One glutamate gives this site its character. It sits on a target helix crowded with arginines, so a binder lying across that helix meets mostly positive charge, with a single acid in the middle. The target is a YegP family protein from *Angelakisella massiliensis*, and the binder is a 70-residue minibinder.

Target: MEEGIFILTEDRAGEYRFRFQLRNGQILGSSEGYASKAGCRRGVESVRRNASKADIVEEGYGRCPKFELFSDRSGKFRFRLLASNGEAILASDAYSDVKQAEEACRKVQCLAISSPVEDHSV
Starting binder: NEYERIYERLLSIASALAPLYTELKKAGDGALSEEEARAMEKAMDRLFDLVEIYRSRWQESEEERRRQQQ

Here is the predicted structure of the unmutated complex.
Amino acid sequence: MEEGIFILTEDRAGEYRFRFQLRNGQILGSSEGYASKAGCRRGVESVRRNASKADIVEEGYGRCPKFELFSDRSGKFRFRLLASNGEAILASDAYSDVKQAEEACRKVQCLAISSPVEDHSV
Amino acid sequence: NEYERIYERLLSIASALAPLYTELKKAGDGALSEEEARAMEKAMDRLFDLVEIYRSRWQESEEERRRQQQ
């Protein structure tokens, strides 16, 4: 059974981030930096609440919450998850195949609410 | 499911307080003493720990229900 996990980290500048990954280590997406751990943990909850409700659409289409699929400048494919208020709360790395980016969206949709958080900021 | 209700209520409270704490932490310069900031950070951590506990209990109760339907 495929399982996900949120990993919460703190960088040297004191900013907090999370990444969402499969237990096998495959990273599906990462957050921006947060000024506080509380803000970062709220961001995890935002992914949990929005992911299952978000349709997968082309950039610029649909209503929030949504996964926007798009091509970057180098022709690779990425997604971002926009919360109901329009905030980007999770963004993927680049994929060479749009199907892989879309599948990553589906995994976040299905796994986020049941995925625990591990606090690696200590 | 009672665990889901408690999870949602705890999350609502934590989500409302998190921006206030973030704002105070960013101010940095006398909005909070270092002792007060540490106390608030610990309090916020404990609140989100409770959110995690009830999310976990809710998810476990859903898995048990699915198993009993087989």

The glutamate is E45, and its neighbors are R41, R42, R48 and R49. The small residues A35, S36 and A38 lie at one end of the site, and the stretch from I113 to V117 lies at the other. The binder covers this surface with two helices. Helix 1 runs from Y7 past L11 and S15 to K26, and helix 2 runs from M44 past D49 and E52 to Q59. Nothing here has been measured: the complexes are computer models, and the binding outcomes are predictions made from them. The starting binder is the first template.

## Candidate 1: R55W and Q59T

On helix 2, the template's R55 lies against the target's R48, a like charge, while its side chain hydrogen-bonds to the backbone of I113. Q59 packs on S114. The pair of mutations is predicted to weaken binding greatly, and the template stays. The model gives no trustworthy placement, so new contacts cannot be read. One plausible factor is that tryptophan is bulky and gives up arginine's charge and much of its polarity.

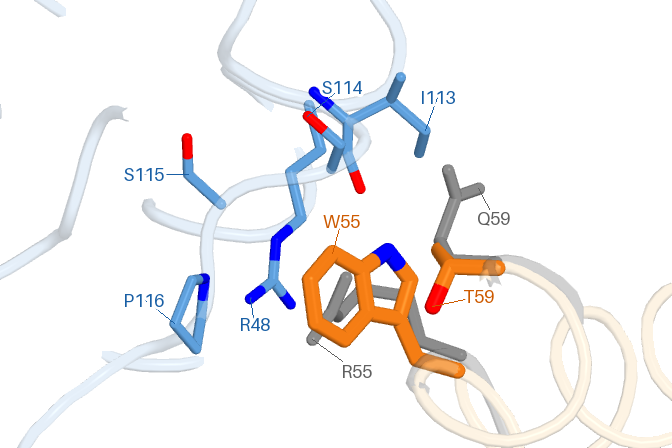
R55W and Q59T laid onto the template's pose, near target residues R48, I113 and S114; old side chains are gray, new ones orange and the target's residues blue. Throughout, dashed lines are the polar contacts of just the one model drawn; the discussion ignores those that don't recur across predictions.

## Candidate 2: K25L and V51K

K25, on helix 1, hydrogen-bonds through its side chain to the backbone of the target's A35 and packs on S36. V51, on helix 2, makes only slight contact with E45. This candidate is inferior by the score, by a wide margin, and is dropped. Its modeled interface is too uncertain to interpret. Leucine cannot make the hydrogen bond that lysine made, which may contribute, but the effect of V51K is not separated.

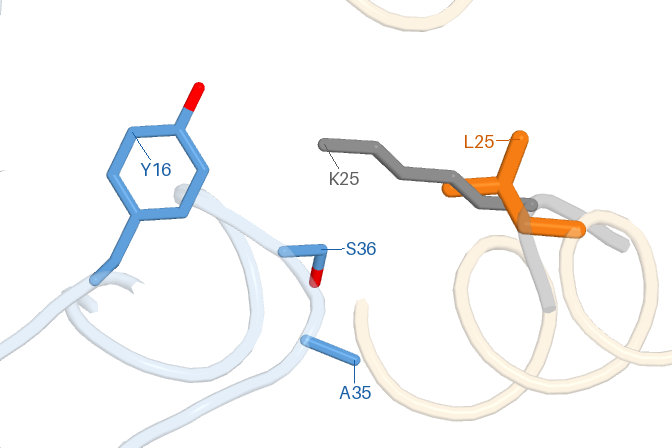
K25L laid onto the template's pose, beside target residues Y16, A35 and S36.

## Candidate 3: Y7L and L11K

Both residues are on helix 1 near the target's acid: Y7 hydrogen-bonds to E45, and L11 packs on E45 and R49. Together the mutations are predicted to be strongly deleterious, so the template is unchanged. No dependable pose emerges. A likely reason is that leucine has no polar group to offer E45, though the new lysine, placed close to R49, could also be at fault.

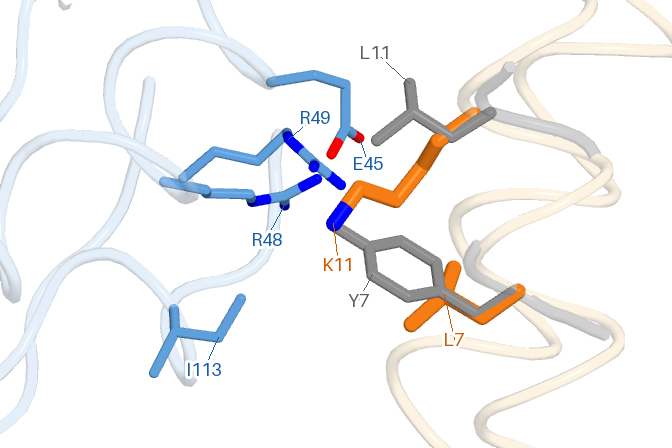
Y7L and L11K laid onto the template's pose, around target residues E45, R48 and R49.

## Candidate 4: S15D and Q59V

S15 sits mid-helix 1, packing on the target's R42 and hydrogen-bonding to it through its own backbone. Q59 packs on S114. The double mutation is predicted to be neutral, and the template is kept. D15 forms a salt bridge with R42, and V59 still packs on S114. Meanwhile A18 loses A38, and Y21 and T22 lose S36. The new charge pair may simply be offset by those losses.

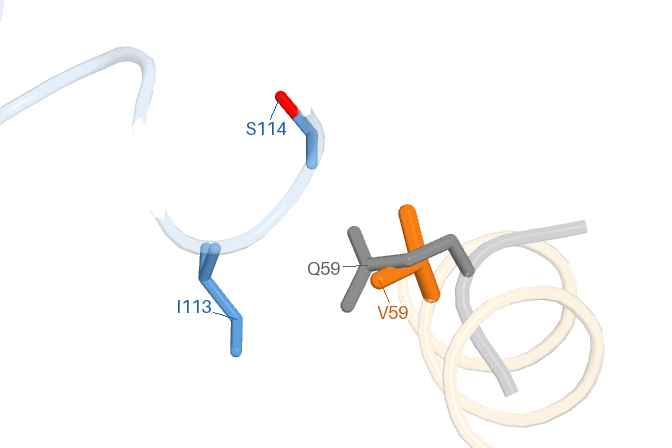
Q59V beside target residues I113 and S114.

## Candidate 5: M44L and D49E

On helix 2, M44 packs on the target's A38, and D49 forms a salt bridge with R41. Both mutations are conservative in character, yet the candidate is predicted to bind much more weakly, and it is not carried forward. L44 still packs on A38, but E49 holds no steady contact, and helix 1 loses contacts with R42 and S36. Since the charge is unchanged, the longer side chain of glutamate probably suits this spot less well than aspartate.

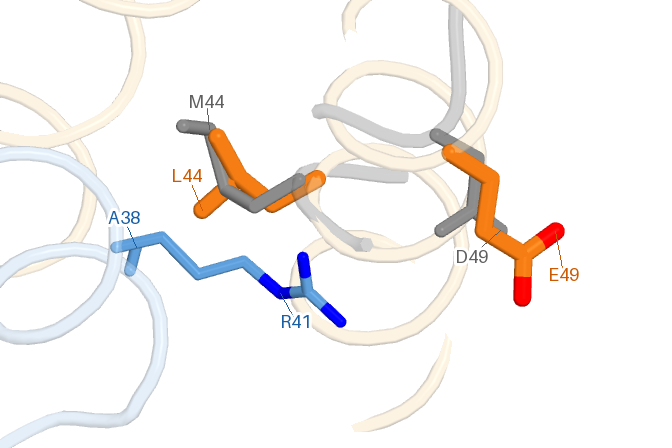
M44L and D49E near target residues A38 and R41.

## Candidate 6: E8Q and T22L

E8 only grazes the target's R49, whereas T22, further along helix 1, hydrogen-bonds to S36. The mutations are predicted to destabilize the complex severely, leaving the template in place. The binder shifts to a different pose, in which L22 packs on S52, Q109 and C110, and Q8 has no lasting contact. Leucine cannot replace threonine's hydrogen bond, which may help explain the shift.

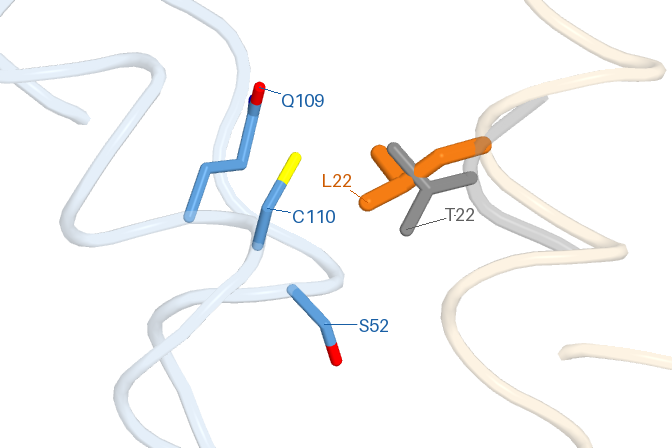
T22L in its new pose, with the old binder laid over it, near target residues S52, Q109 and C110.

## Candidate 7: K26L and M44Y

K26 packs on the target's A35 from helix 1, and M44 packs on A38 from helix 2. This candidate is predicted to bind more weakly, a clear loss but not among the largest, and the template stands. The pose moves again: Y44 hydrogen-bonds to the backbone of R49 and packs on K53 and I113, while L26 touches nothing steadily. Tyrosine is much bulkier than methionine and may not fit beside A38 in the original arrangement.

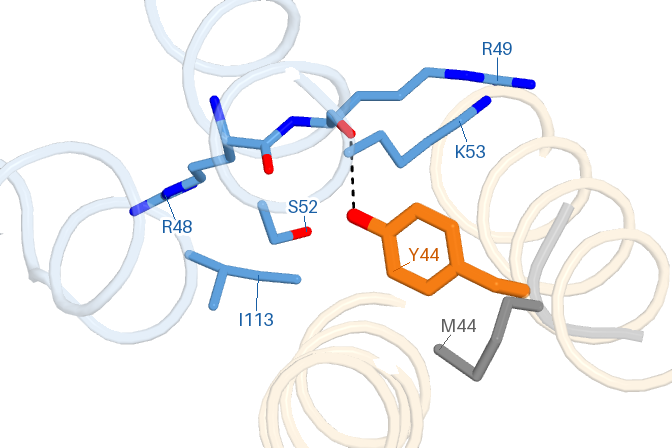
M44Y in its new pose, with the old binder laid over it, near target residues R49, K53 and I113.

## Candidate 8: Y7D and D49T

Here the two mutations fall on a hydrogen bond to the target's E45, made by Y7, and a salt bridge to R41, made by D49. The result is far inferior by the score, so neither is kept. The model offers no reliable contacts. The charges give a reasonable explanation: D7 would bring a second acid toward E45, and T49 has no charge to pair with R41.

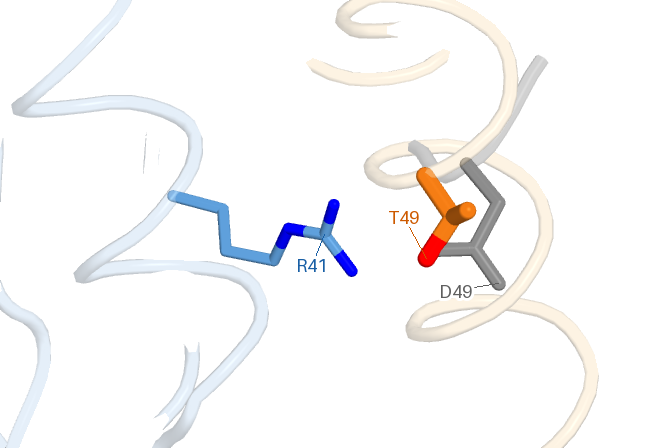
D49T laid onto the template's pose, facing target residue R41.

## Candidate 9: T22Y and K25Y

T22 hydrogen-bonds to the target's S36. K25 packs on that same serine and reaches the backbone of A35 with a side-chain hydrogen bond. Replacing both with tyrosine is predicted to weaken binding plainly, and the template is retained. Y22 now packs on A35, Y25 finds no steady partner, and A18 loses R42. The likely cost is polar contact given up for bulk at a patch of small residues.

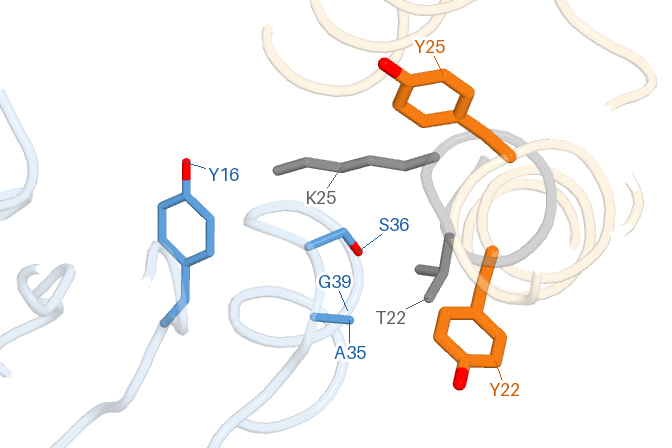
T22Y and K25Y near target residues A35, S36 and G39.

## Candidate 10: Y7A and S15T

Y7 again starts with its hydrogen bond to the target's E45, and S15 with its packing and backbone hydrogen bond to R42. The candidate is predicted to be highly deleterious, and the template holds. The modeled interface is not sound enough to say what T15 does. Alanine leaves E45 without tyrosine's ring or its hydroxyl, a probable contributor.

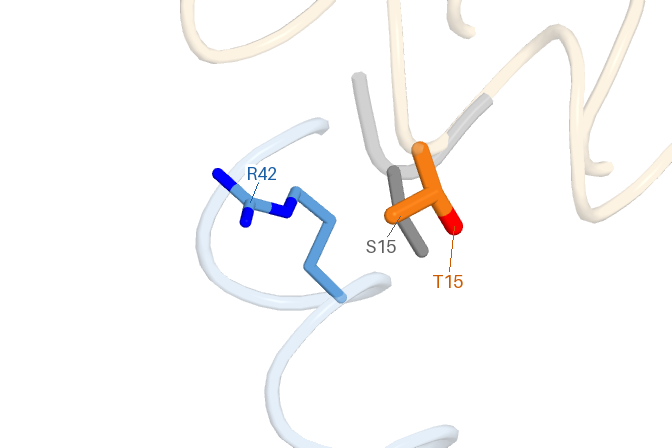
S15T beside target residue R42.

## Candidate 11: E52I and Q59E

E52, on helix 2, forms a salt bridge with the target's R48 and packs on V117, although it also lies near E45, a like charge. Q59 packs on S114. These mutations are predicted to destabilize the complex by a large amount, and they are set aside. No pose is firm enough to show replacement contacts. Isoleucine might suit V117, but it cannot pair with R48, and that loss may dominate.

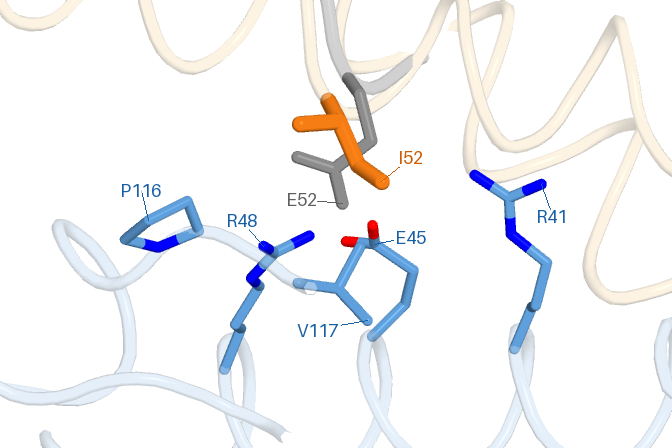
E52I laid onto the template's pose, near target residues E45, R48 and V117.

## Candidate 12: Y7K and S15D

Y7 hydrogen-bonds to the target's E45, and S15 contacts R42. S15D has already appeared alongside Q59V; now it comes with a lysine at position 7. By the score this candidate is much inferior, and the template remains. D15 again pairs with R42, but K7 makes no steady contact, even with an acid nearby. Because S15D was tolerated in its earlier pairing, Y7K is the likelier source of the harm, though the two partners differ.

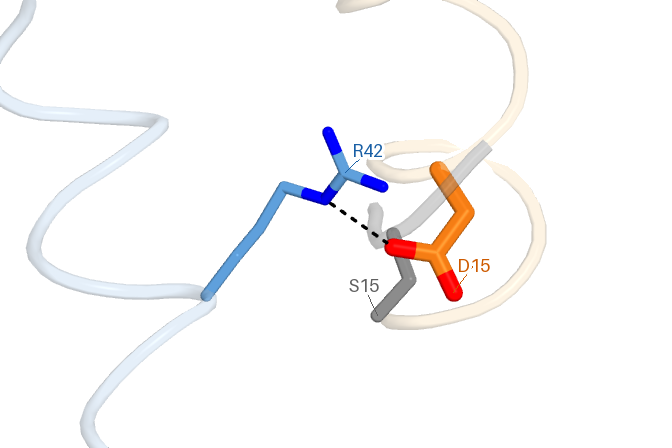
S15D beside target residue R42.

## Candidate 13: R5E and Q59V

R5, near the start of helix 1, has no steady contact with the target. Q59 packs on S114 at the far end of helix 2. The pair is predicted to strengthen binding, and both mutations enter the template. V59 keeps its packing on S114, and E5 still touches nothing steadily. Several contacts from K25, K26 and D45 disappear, so the contacts do not explain the gain. An acid at position 5 may be favored near so basic a surface, but that is only a possibility.

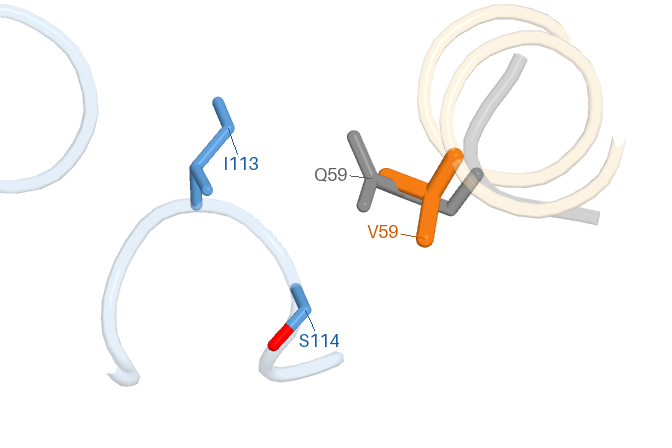
Q59V beside target residues I113 and S114.

## Candidate 14: Y21L and R55D

In the new template, Y21 packs on the target's S36. R55 packs on R48 despite the like charge and hydrogen-bonds to the backbone of I113. The two mutations are predicted to weaken binding drastically, and they are discarded. An aspartate facing R48 looks favorable by charge alone, yet no convincing pose appears. The contacts leave this result unexplained; aspartate's shorter reach is one possible factor.

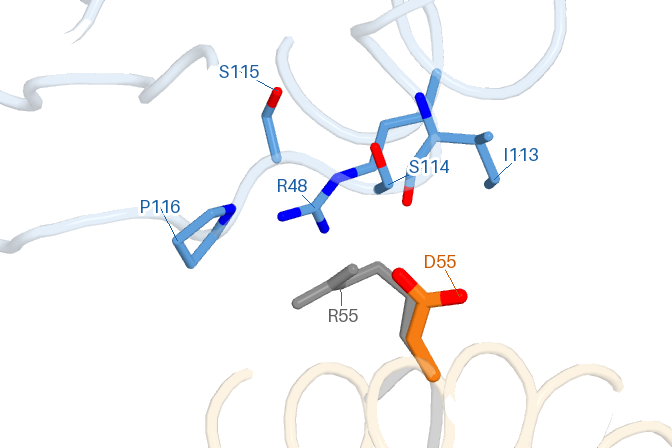
R55D laid onto the template's pose, near target residues R48, I113 and S114.

## Candidate 15: T22D and Q69N

T22 hydrogen-bonds to the target's S36, while Q69, close to the binder's end, has no steady contact. The change is predicted to be deleterious, to a moderate degree, so the template does not move. D22 merely brushes S36, and S15 loses its backbone hydrogen bond to R42. The weaker contact at position 22 is a plausible cause, as N69 remains without a partner.

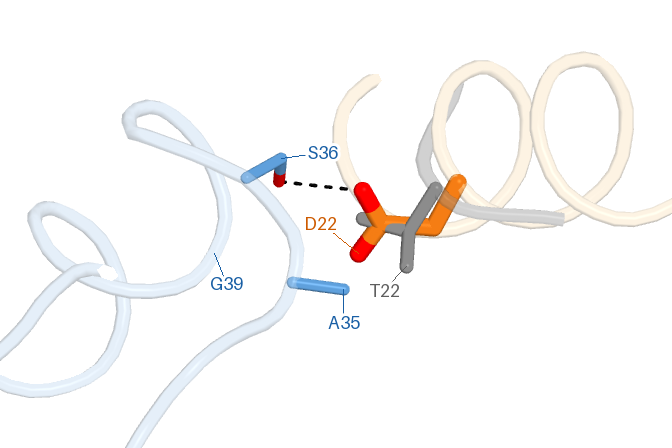
T22D near target residues A35, S36 and G39.

## Candidate 16: A18V and S56A

A18 packs on the target's A38 and R42 from helix 1, and S56 on helix 2 has no steady contact. With both mutated, the complex is predicted to be more stable, and the template takes them on. V18 packs on the same two residues, and D45 gains a salt bridge and a backbone hydrogen bond to R41. T22 and K25 lose their hydrogen bonds to S36 and A35. Valine's larger nonpolar surface probably helps against A38, but S56A is not tested separately.

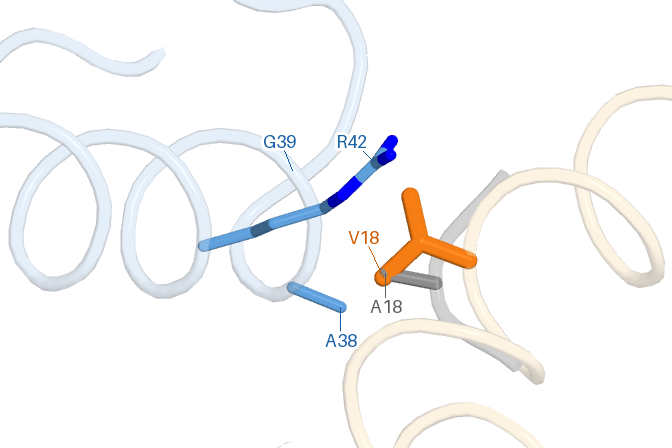
A18V near target residues A38, G39 and R42.

## Candidate 17: F48L and V51R

F48 lies at the center of helix 2, packing on the target's A38, R41 and R42. In this template, V51 packs on E45. The candidate is predicted to bind far more weakly, and the template is left alone. Its contacts cannot be assigned with confidence. Leucine is smaller than phenylalanine and lacks its aromatic ring, so it likely covers the arginines less well; R51 also adds positive charge to a basic site.

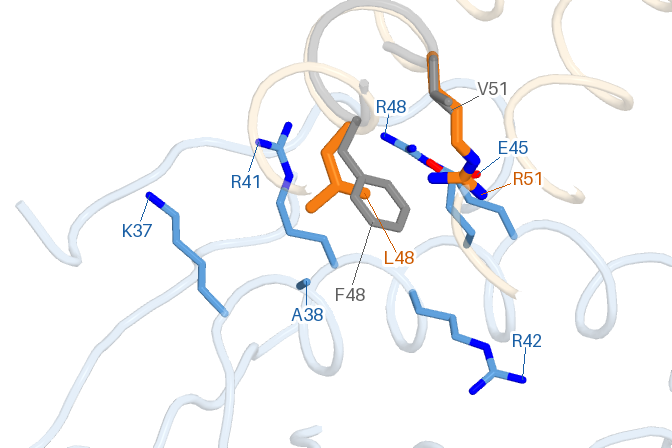
F48L and V51R laid onto the template's pose, near target residues A38, R41, R42 and E45.

## Candidate 18: P19S and R55H

P19 has only marginal contact with the target's R42. R55 still packs on R48 and hydrogen-bonds to the backbone of I113. Together the mutations are superior by the score, and both join the template. S19 hydrogen-bonds to R42. H55 keeps the bond to the I113 backbone, adds one to R48, and packs on R48 and S114. Y7 also packs on E45 now. Histidine probably eases the like-charge contact while staying polar, but the gain belongs to the pair.

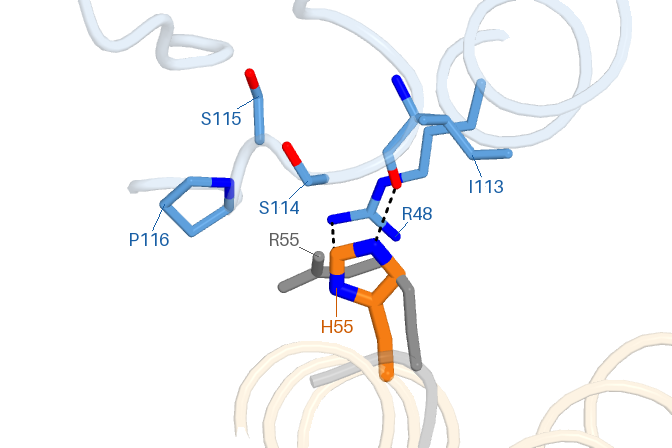
R55H near target residues R48, I113 and S114.

## Candidate 19: D49S and E52I

These helix 2 acids both form salt bridges with the target, D49 with R41 and E52 with R48; E52 also packs on V117. Removing the two is predicted to be severely deleterious, and the template is kept. No credible pose supports new contacts. Neither serine nor isoleucine carries a charge to answer the arginines, which is the simplest likely reason.

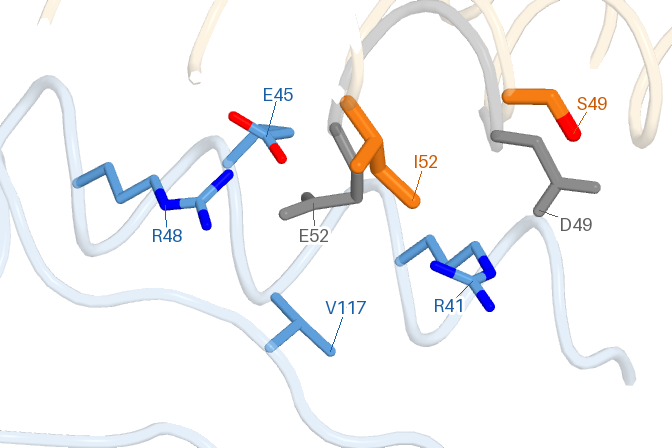
D49S and E52I near target residues R41, E45, R48 and V117.

## The best design and what the site wants

The best design is the template left by candidate 18, carrying R5E, A18V, P19S, R55H, S56A and Q59V. It is predicted to bind far more tightly than the starting binder.

Final binder: NEYEEIYERLLSIASALVSLYTELKKAGDGALSEEEARAMEKAMDRLFDLVEIYHARWVESEEERRRQQQ

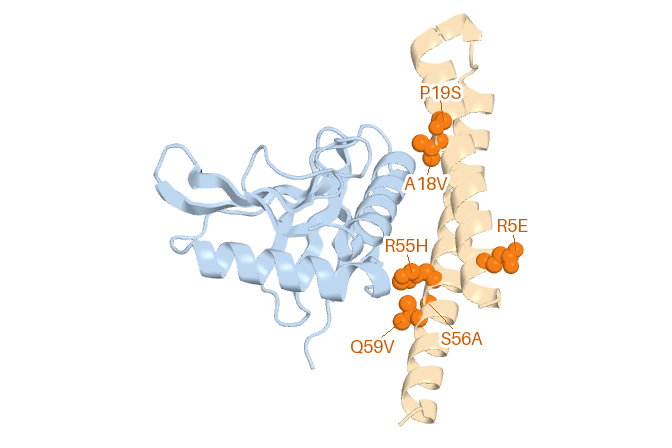
The whole final complex, with the target pale blue, the binder pale orange, and the side chains that differ from the start shown as orange spheres.

The predictions favor a binder that answers the arginines with well-placed acids. Keep D49 for R41 and E52 for R48: every replacement tried at either position fares much worse, even the same-charge D49E, although each came with a second mutation. Keep Y7 for E45, since leucine, aspartate, alanine and lysine all accompany large losses.

Between these polar contacts, the site wants nonpolar cover. F48 spans A38, R41 and R42, L11 packs on E45, and M44 and V18 pack on A38. Next to R42, small polar residues serve well at positions 15 and 19. An aspartate at 15 is tolerated in one pairing but brings no predicted gain.

Toward I113 and S114, a polar ring at 55 and a small nonpolar residue at 59 appear in the best design, while tryptophan or aspartate at 55 sits in much weaker candidates. At position 22, leucine, tyrosine and aspartate all come with losses, so threonine is the safer choice, even though its bond to S36 is absent from the final model.

Avoid adding positive charge against the arginine helix: lysine at 7, 11 or 51 and arginine at 51 all appear in candidates predicted to be much weaker. Because mutations were always made in pairs, these remain well-supported leads rather than isolated effects, and single mutations would be the clearest next test.